Target, DUF4136 domain-containing protein: MKRTAYRILCLLVASGNISLITACSPSTRITGSWIAPEAKGKPISGKSVFIASLSRNIELRTTLEDALAEAAAARNIPAIKSTSHFNPEFYQTTPSREILVSEIRKTGAGSILTVALINKESETRYVPGSATYSPFTAYRWYGGFYSYFNYWRTAFYDPGYYVTDKTYFMETNVYDVQSDRLIWSAQSESVNPGTIENFARVYPKILIDRMIRDGLLPQQ

Starting nanobody, numbered sequentially: QVQLQESGGGLVQAGGSLRLSCATSTHLSRIDIVAWFRQAPGKEREFVAVLFLRINLTDYANSVKNRFTISRDNAKNTVYLQMNSLKPEDTAVYYCAAVPAKENPYYGEKDVNWGQGTQVTVSS

Predicted structure:
Amino acid sequence: MKRTAYRILCLLVASGNISLITACSPSTRITGSWIAPEAKGKPISGKSVFIASLSRNIELRTTLEDALAEAAAARNIPAIKSTSHFNPEFYQTTPSREILVSEIRKTGAGSILTVALINKESETRYVPGSATYSPFTAYRWYGGFYSYFNYWRTAFYDPGYYVTDKTYFMETNVYDVQSDRLIWSAQSESVNPGTIENFARVYPKILIDRMIRDGLLPQQ
Amino acid sequence: QVQLQESGGGLVQAGGSLRLSCATSTHLSRIDIVAWFRQAPGKEREFVAVLFLRINLTDYANSVKNRFTISRDNAKNTVYLQMNSLKPEDTAVYYCAAVPAKENPYYGEKDVNWGQGTQVTVSS
Repeated sequence: MKRTAYRILCLLVASGNISLITACSPSTRITGSWIAPEAKGKPISGKSVFIASLSRNIELRTTLEDALAEAAAARNIPAIKSTSHFNPEFYQTTPSREILVSEIRKTGAGSILTVALINKESETRYVPGSATYSPFTAYRWYGGFYSYFNYWRTAFYDPGYYVTDKTYFMETNVYDVQSDRLIWSAQSESVNPGTIENFARVYPKILIDRMIRDGLLPQQ
Repeated sequence: QVQLQESGGGLVQAGGSLRLSCATSTHLSRIDIVAWFRQAPGKEREFVAVLFLRINLTDYANSVKNRFTISRDNAKNTVYLQMNSLKPEDTAVYYCAAVPAKENPYYGEKDVNWGQGTQVTVSS
């Protein structure tokens, strides 16, 4: 899927003046990323990552977390998936800070990776070019993982399929467990991404490539 | 377009308390998030506390946790910041900020409505 979609889009652009006849060609890209100054030059240690896809949609959580965990494993980063760690009843509550922190600390994870759907309409959320992305809401509003986790997992329901003529915006954050500070953030857009499976196939590589460029992960 | 009016600032001795108020021009049911920020001279505006109205969730900056409490009064369309055990480093202009309720809940800096601020000065 990933290479086929890009080849189709490239061919349409190469023939010139094609007015995006379908506008249905899928694409996913990072529109901006940020790394905390104190995290530069300090790649994530050998400890595991706790992965939480913040969606009420069970299929999306499971499929995306599985794909992210597989991508982490390919880089020798052990991953704990929230869908494997939390029982189903946990998702029907708003846990206290103490409970959530305790559950994550039990895993031994050194970092937390969150993925949230933050917008699903085509109204352009202009994020200036990659060099100056500022995670205003993620860094300045929430203070840490707890409020971000509880807000975004309830913000809206993603039905597990994407309609044509829509752009979906994701925000991916990495937090340091010990300090509870945001250390990396990226926003992405997905134009007509199709199925959850198609999105999950593409997204982890895009994230990892950007994390490496930003210095969160080492070159291999 | 939510208009915000802060009040309750002033001068207080270290260890004292103040309660700030943020009166909103609309019912709180039309607001998704209310937060408090503060800005000391020569420093950037920093997060203090947030209230997510739809899910009744609160959170705080580490520097004020267990000393400050954010709360609301729906009948008065007002959000409060109770500040206890004040320290000189809490001296700043305190701003109330709000984001109107939207079907699509994401917001950027341009979606935030700010008050004019209220000065809090904590003397030692």

All structures and binding effects here are computed rather than measured, and may be mistaken.

## Step 1: N104L, Y106F, Y107W

The predicted effect of N104L, Y106F and Y107W, all in CDR3, is negative, so the starting design remains the template. Originally, binder Asn104 and Tyr106 hydrogen-bond to target Asn119 and Gln187, respectively, and binder Tyr107 rests on target Thr137. Leucine and phenylalanine side chains cannot make those bonds, a possible cause, although the variant cannot be placed reliably.

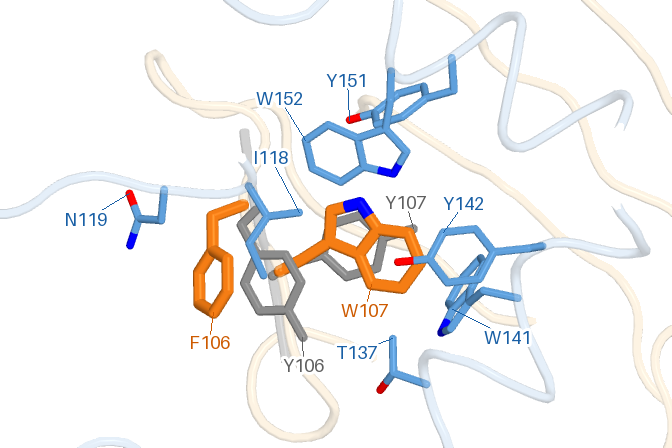
Y107W and Y106F near target Ile118, Asn119 and Thr137, with old side chains gray, new ones orange and target residues blue. Throughout, dashed lines are the polar contacts of just the one model drawn; the text goes by what most predictions agree on, which may be fewer bonds.

## Step 2: P105W

P105W in CDR3 is computed to be about neutral and is not kept. Like the proline, tryptophan lies against target Ala155 and Phe156, but packing replaces a backbone hydrogen bond to target Tyr151. Binder Glu109 also leaves target Phe136, so gains and losses may cancel.

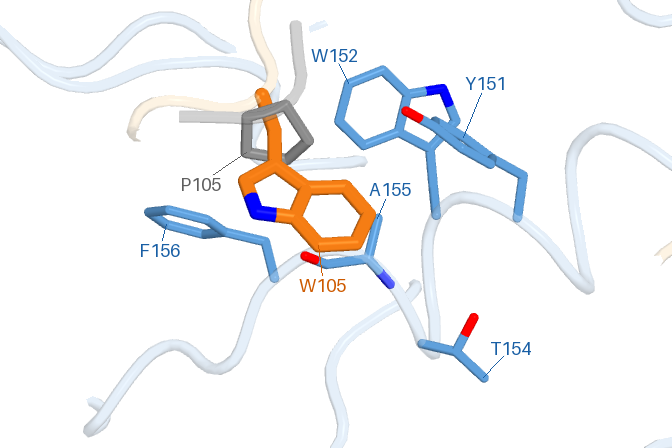
P105W with target Tyr151, Ala155 and Phe156.

## Step 3: V99L

V99L in CDR3 has a positive predicted effect and enters the template. Both side chains contact target Trp141, but the longer leucine may fill the space beside its ring better. Elsewhere, binder Ile55 reaches target Tyr151, and binder Tyr106 gains packing and a hydrogen bond with target Glu171.

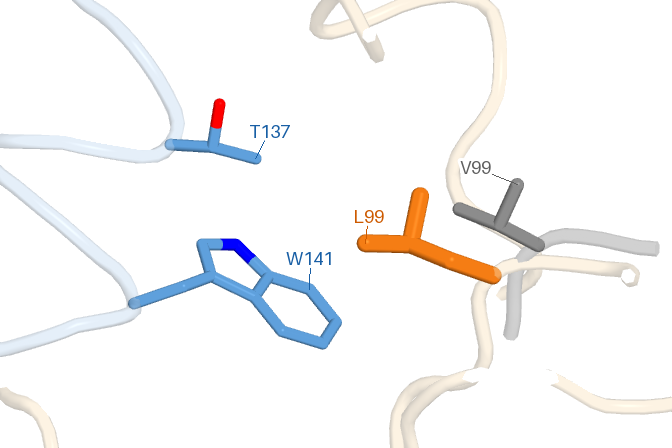
V99L beside target Thr137 and Trp141.

## Step 4: L57G

The CDR2 mutation L57G is computed to be strongly unfavorable and is dropped. Binder Leu57 covers target Tyr146 and Ser147, whereas glycine has no side chain to offer. Lost packing or a looser backbone could explain why no dependable binding mode emerges.

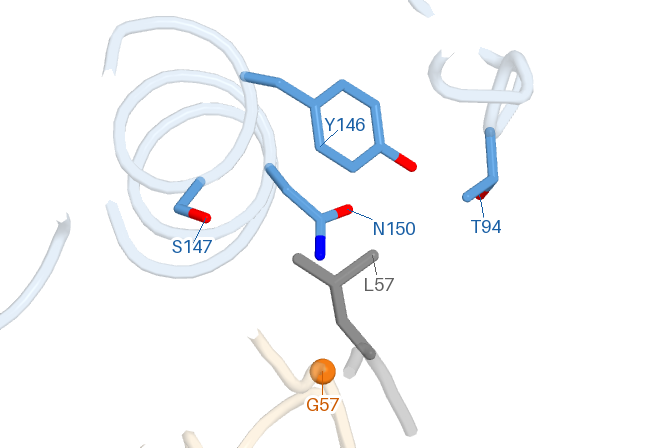
L57G near target Tyr146, Ser147 and Asn150.

## Step 5: D59N, P105W, Y107H

Together, D59N in CDR2 and P105W and Y107H in CDR3 are computed to be favorable, and all join the template. Binder Asn59 trades aspartate's salt bridge with target Arg97 for a hydrogen bond, keeps the bond to target Ser147 and adds bonds to the target backbone at Tyr142 and Gly143. An amide can donate as well as accept, which may suit this site.

Binder Trp105 packs against target Tyr151, Trp152, Thr154 and Ala155 and makes a backbone hydrogen bond to Tyr151, where the previous template's proline only grazed the surface. Binder position 107 stays peripheral, and binder Asp32 loses its hold on target Tyr151. No single mutation can be credited, and P105W alone was neutral earlier.

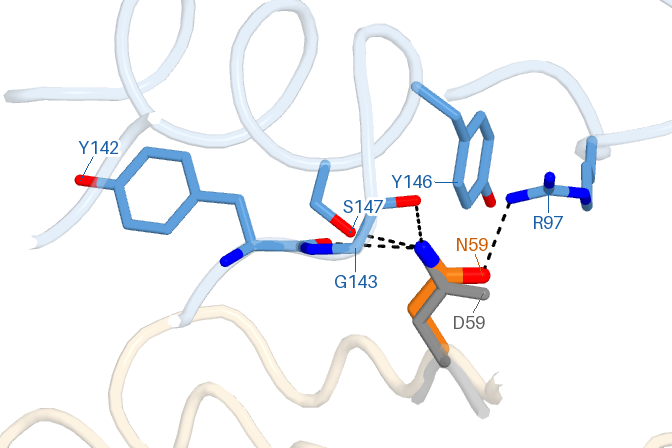
D59N among target Arg97, Tyr142, Gly143 and Ser147.

## Step 6: I33W, N59H, A98I

Combining I33W, N59H and A98I, one in each CDR, has a strongly negative predicted effect, and the template stands. Binder Ile33 sits against target Trp141 and Tyr151, while binder Ala98 only brushes Trp141. Added bulk could crowd these rings, and histidine could disrupt the bonds of binder Asn59, but the new contacts are too uncertain to tell.

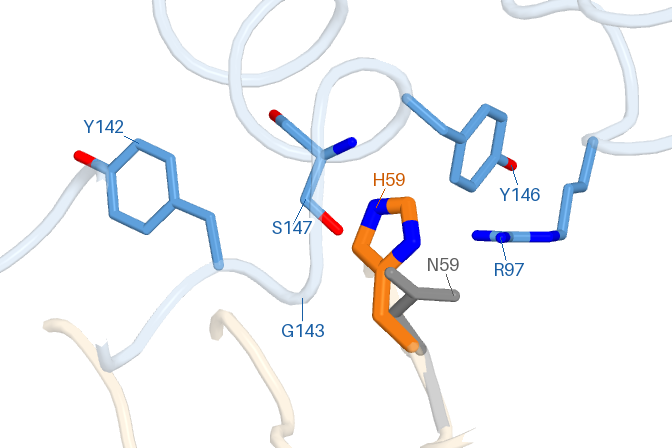
N59H overlaid on the earlier pose, near target Arg97 and Ser147.

## Step 7: E109Q

For E109Q in CDR3, the predicted effect is strongly negative, and the template keeps glutamate. Binder Glu109 leans on target Phe136, whereas glutamine finds no stable partner. The nanobody shifts, gaining hydrogen bonds to target Tyr151 but losing packing that includes binder Phe47 on target Trp141. These contacts do not explain why the charge would matter so much.

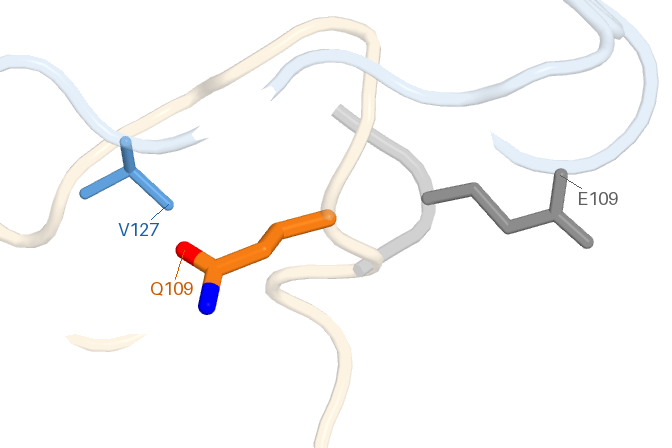
E109Q near target Val127, with the old binder overlaid on the new pose.

## Step 8: F52W, L99M, Y106R

F52W in CDR2, with L99M and Y106R in CDR3, is computed to be highly unfavorable and is discarded. Binder Phe52 nestles against target Tyr142, Ser147 and Tyr151, where tryptophan may be too large. The other mutations alter residues facing target Trp141 and Trp152, and without a credible model of the complex the cause stays open.

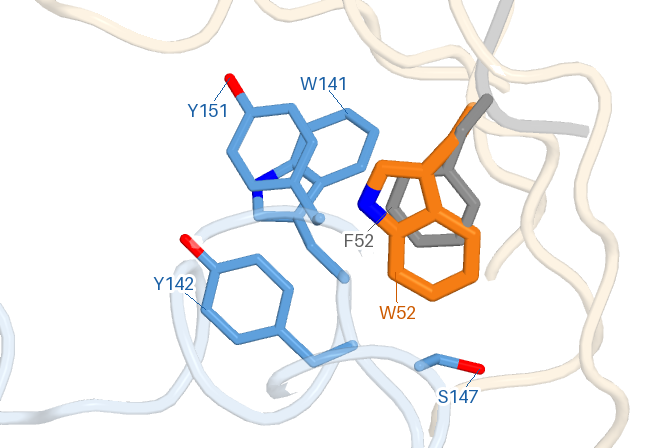
F52W with target Tyr142, Ser147 and Tyr151.

## Step 9: Y106K

On its own, Y106K has a strongly negative predicted effect and is not adopted. Binder Tyr106 packs against target Ile118 and Trp152 and hydrogen-bonds to target Gln187. The variant has no well-defined placement, suggesting that a flexible, charged chain substitutes poorly for a ring with a polar tip.

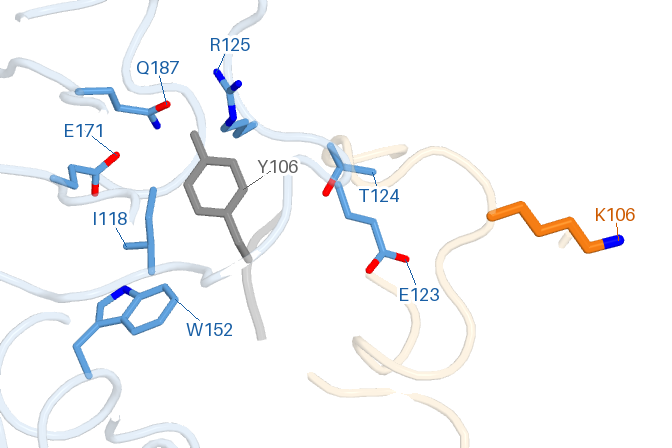
Y106K overlaid on the earlier pose, near target Ile118, Trp152 and Gln187.

## Step 10: F52L, Y106N, E109Y

F52L, Y106N and E109Y are jointly computed to be unfavorable, leaving the template unchanged. The nanobody moves, with its Leu52 losing target Tyr142 and its Asn106 merely skimming target Glu121. Binder Tyr109 leaves target Phe136 for Thr137 and Tyr142 and hydrogen-bonds to target Glu171, apparently too little to offset the lost aromatic packing.

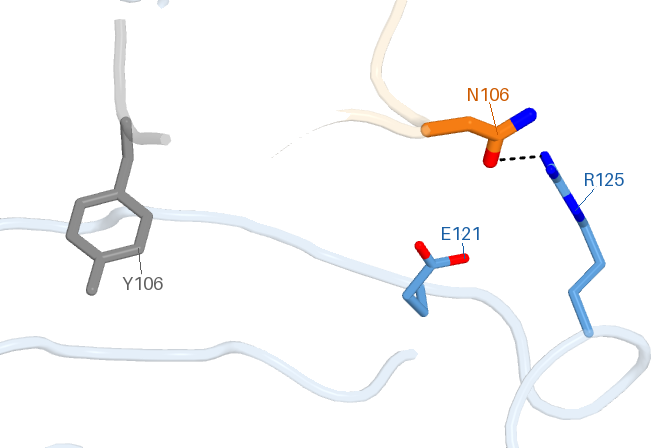
Y106N near target Glu121 and Arg125, with the old binder overlaid on the new pose.

## Step 11: V112F

The predicted effect of V112F in CDR3 is strongly negative, so valine stays. Binder Val112 fits against target Phe136 and Trp141. A phenyl ring probably overfills this space, though the variant's position is unresolved.

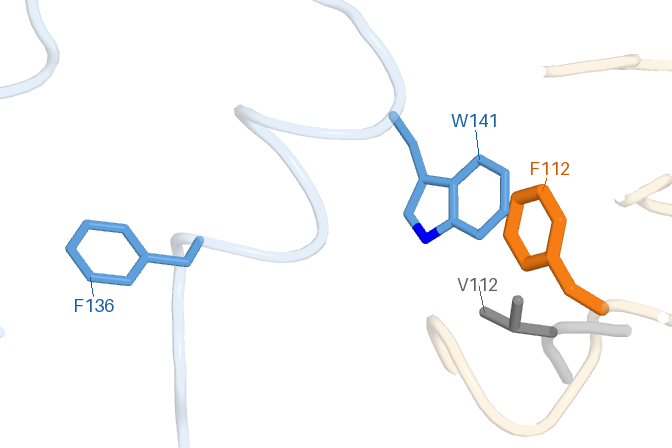
V112F beside target Phe136 and Trp141.

## Step 12: D32W, A35F, A97M

D32W and A35F in CDR1, plus A97M in CDR3, are computed to be very unfavorable and are set aside. Binder Asp32 hardly engages the target, but both alanines touch target Trp141. Larger residues may deny that ring its room, although no trustworthy complex is available to show this.

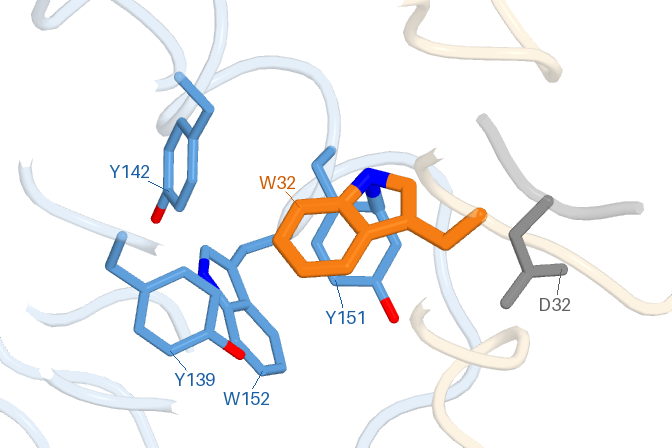
D32W near target Tyr139, Tyr151 and Trp152.

## Step 13: L57T, N104L, D111T

With L57T, N104L and D111T, the predicted effect is strongly negative, and none is retained. Binder Leu57 contacts target Tyr146, binder Asn104 contacts target Asn119, and binder Asp111 has no lasting partner. The variant's contacts are uncertain, but step 4 makes shortening Leu57 a plausible contributor.

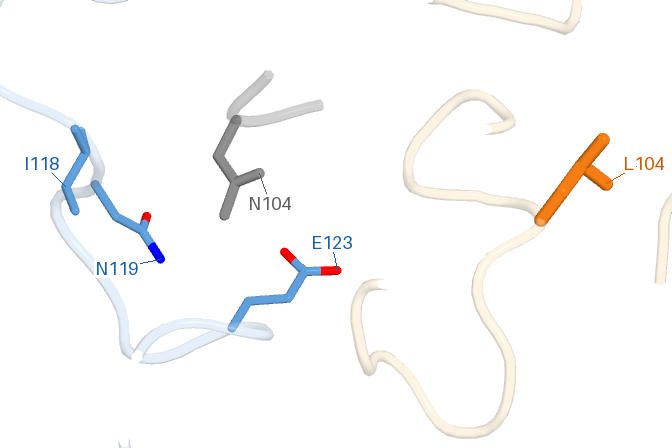
N104L overlaid on the earlier pose, near target Ile118, Asn119 and Glu123.

## Step 14: G108Q

G108Q in CDR3 is computed to be favorable and becomes part of the template. Glycine only brushes target Phe136, and glutamine makes similarly faint contact with target Val127 and Phe136. Binder Asn104 also loses its packing on target Asn119, so the contacts leave the gain unexplained.

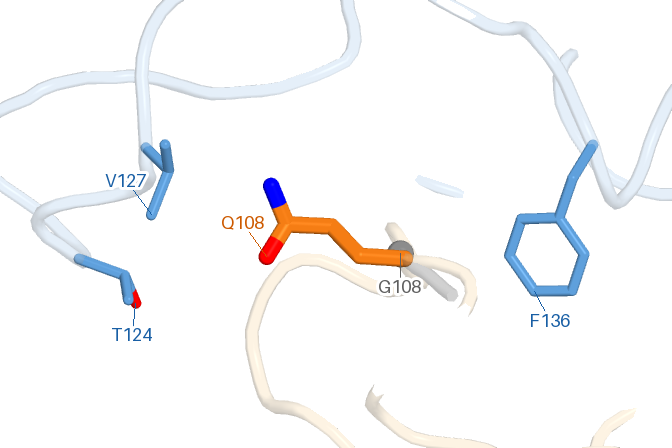
G108Q with target Thr124, Val127 and Phe136.

## Step 15: L99Y, N104R, E109D

The CDR3 mutations L99Y, N104R and E109D have a strongly negative predicted effect and are rejected. Binder Asn104 is marginal in the template, but its Leu99 and Glu109 meet target Trp141 and Phe136, respectively. Tyrosine may be too bulky and aspartate too short, though the variant cannot be positioned with confidence.

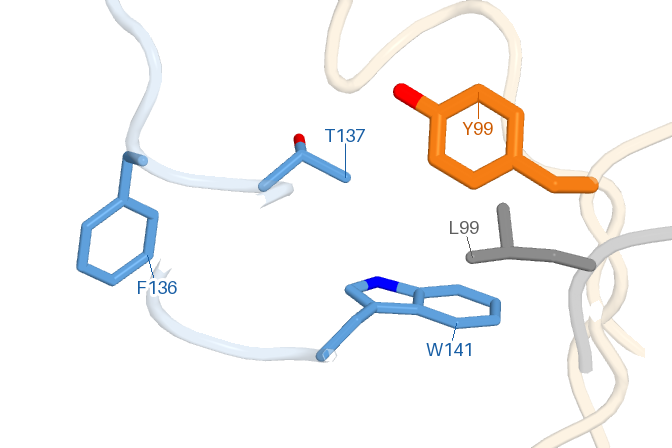
L99Y beside target Phe136, Thr137 and Trp141.

## Step 16: F52I

F52I is computed to be unfavorable, so the template retains phenylalanine. Binder Ile52 still reaches target Tyr142 and Tyr151 but loses Ser147, while binder Ile55 gains target Asn150. A flat ring probably fits this tyrosine-lined surface better than a branched chain.

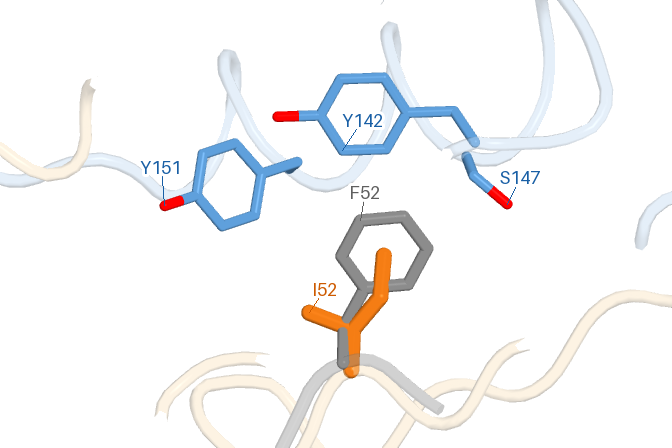
F52I among target Tyr142, Ser147 and Tyr151.

## Step 17: L57F, A97L, A98P

For L57F, A97L and A98P, the predicted effect is strongly negative, and the template is unchanged. Binder Leu57 spans target Tyr146, Ser147 and Asn150, and binder Ala97 adjoins target Trp141. The variant yields no reliable arrangement, perhaps because either site is crowded or because proline distorts the base of CDR3.

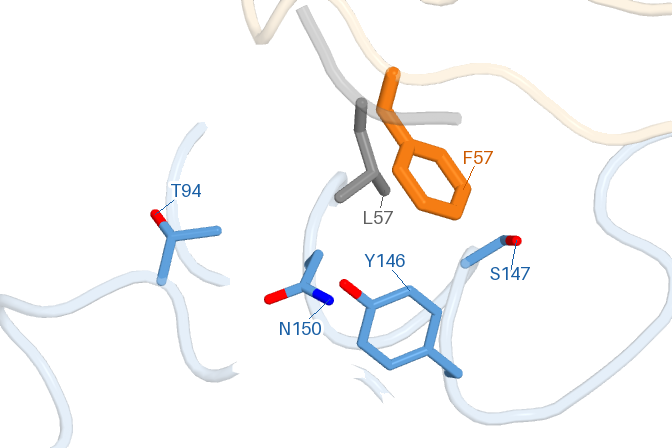
L57F near target Tyr146, Ser147 and Asn150.

## What the predictions favor

The best design carries D59N, V99L, P105W, Y107H and G108Q. It is computed to be far more favorable than the start, with moderate confidence in its interface.

Final sequence: QVQLQESGGGLVQAGGSLRLSCATSTHLSRIDIVAWFRQAPGKEREFVAVLFLRINLTNYANSVKNRFTISRDNAKNTVYLQMNSLKPEDTAVYYCAALPAKENWYHQEKDVNWGQGTQVTVSS

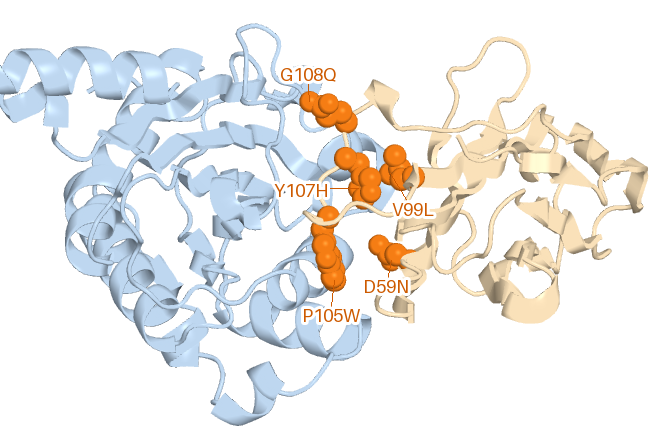
The final complex, with the target pale blue, the binder pale orange and mutated side chains as orange spheres.

The predictions favor a hydrophobic pocket around target Trp141, built from the binder's small Ala35 and Ala97, aliphatic Ile33, Leu99 and Val112, and aromatic framework residues Phe37 and Phe47. Along the target's Tyr142 to Tyr151 stretch, they favor phenylalanine at binder position 52 and leucine at 57. Binder Tyr106 supplies both a ring for packing and a hydroxyl for target Glu171 and Gln187, while glutamate is preferred at binder position 109 and glutamine at 108. The binder's hydrogen-bonding Asn59 and broad Trp105 are supported only in combination, together with His107.

Changes to avoid in the binder are an aromatic ring at 112, loss of the ring at 52 or 106, loss of the side chain at 57 and neutralizing Glu109. Bulky residues elsewhere in the pocket also appear unfavorable, though that evidence comes only from combined mutations.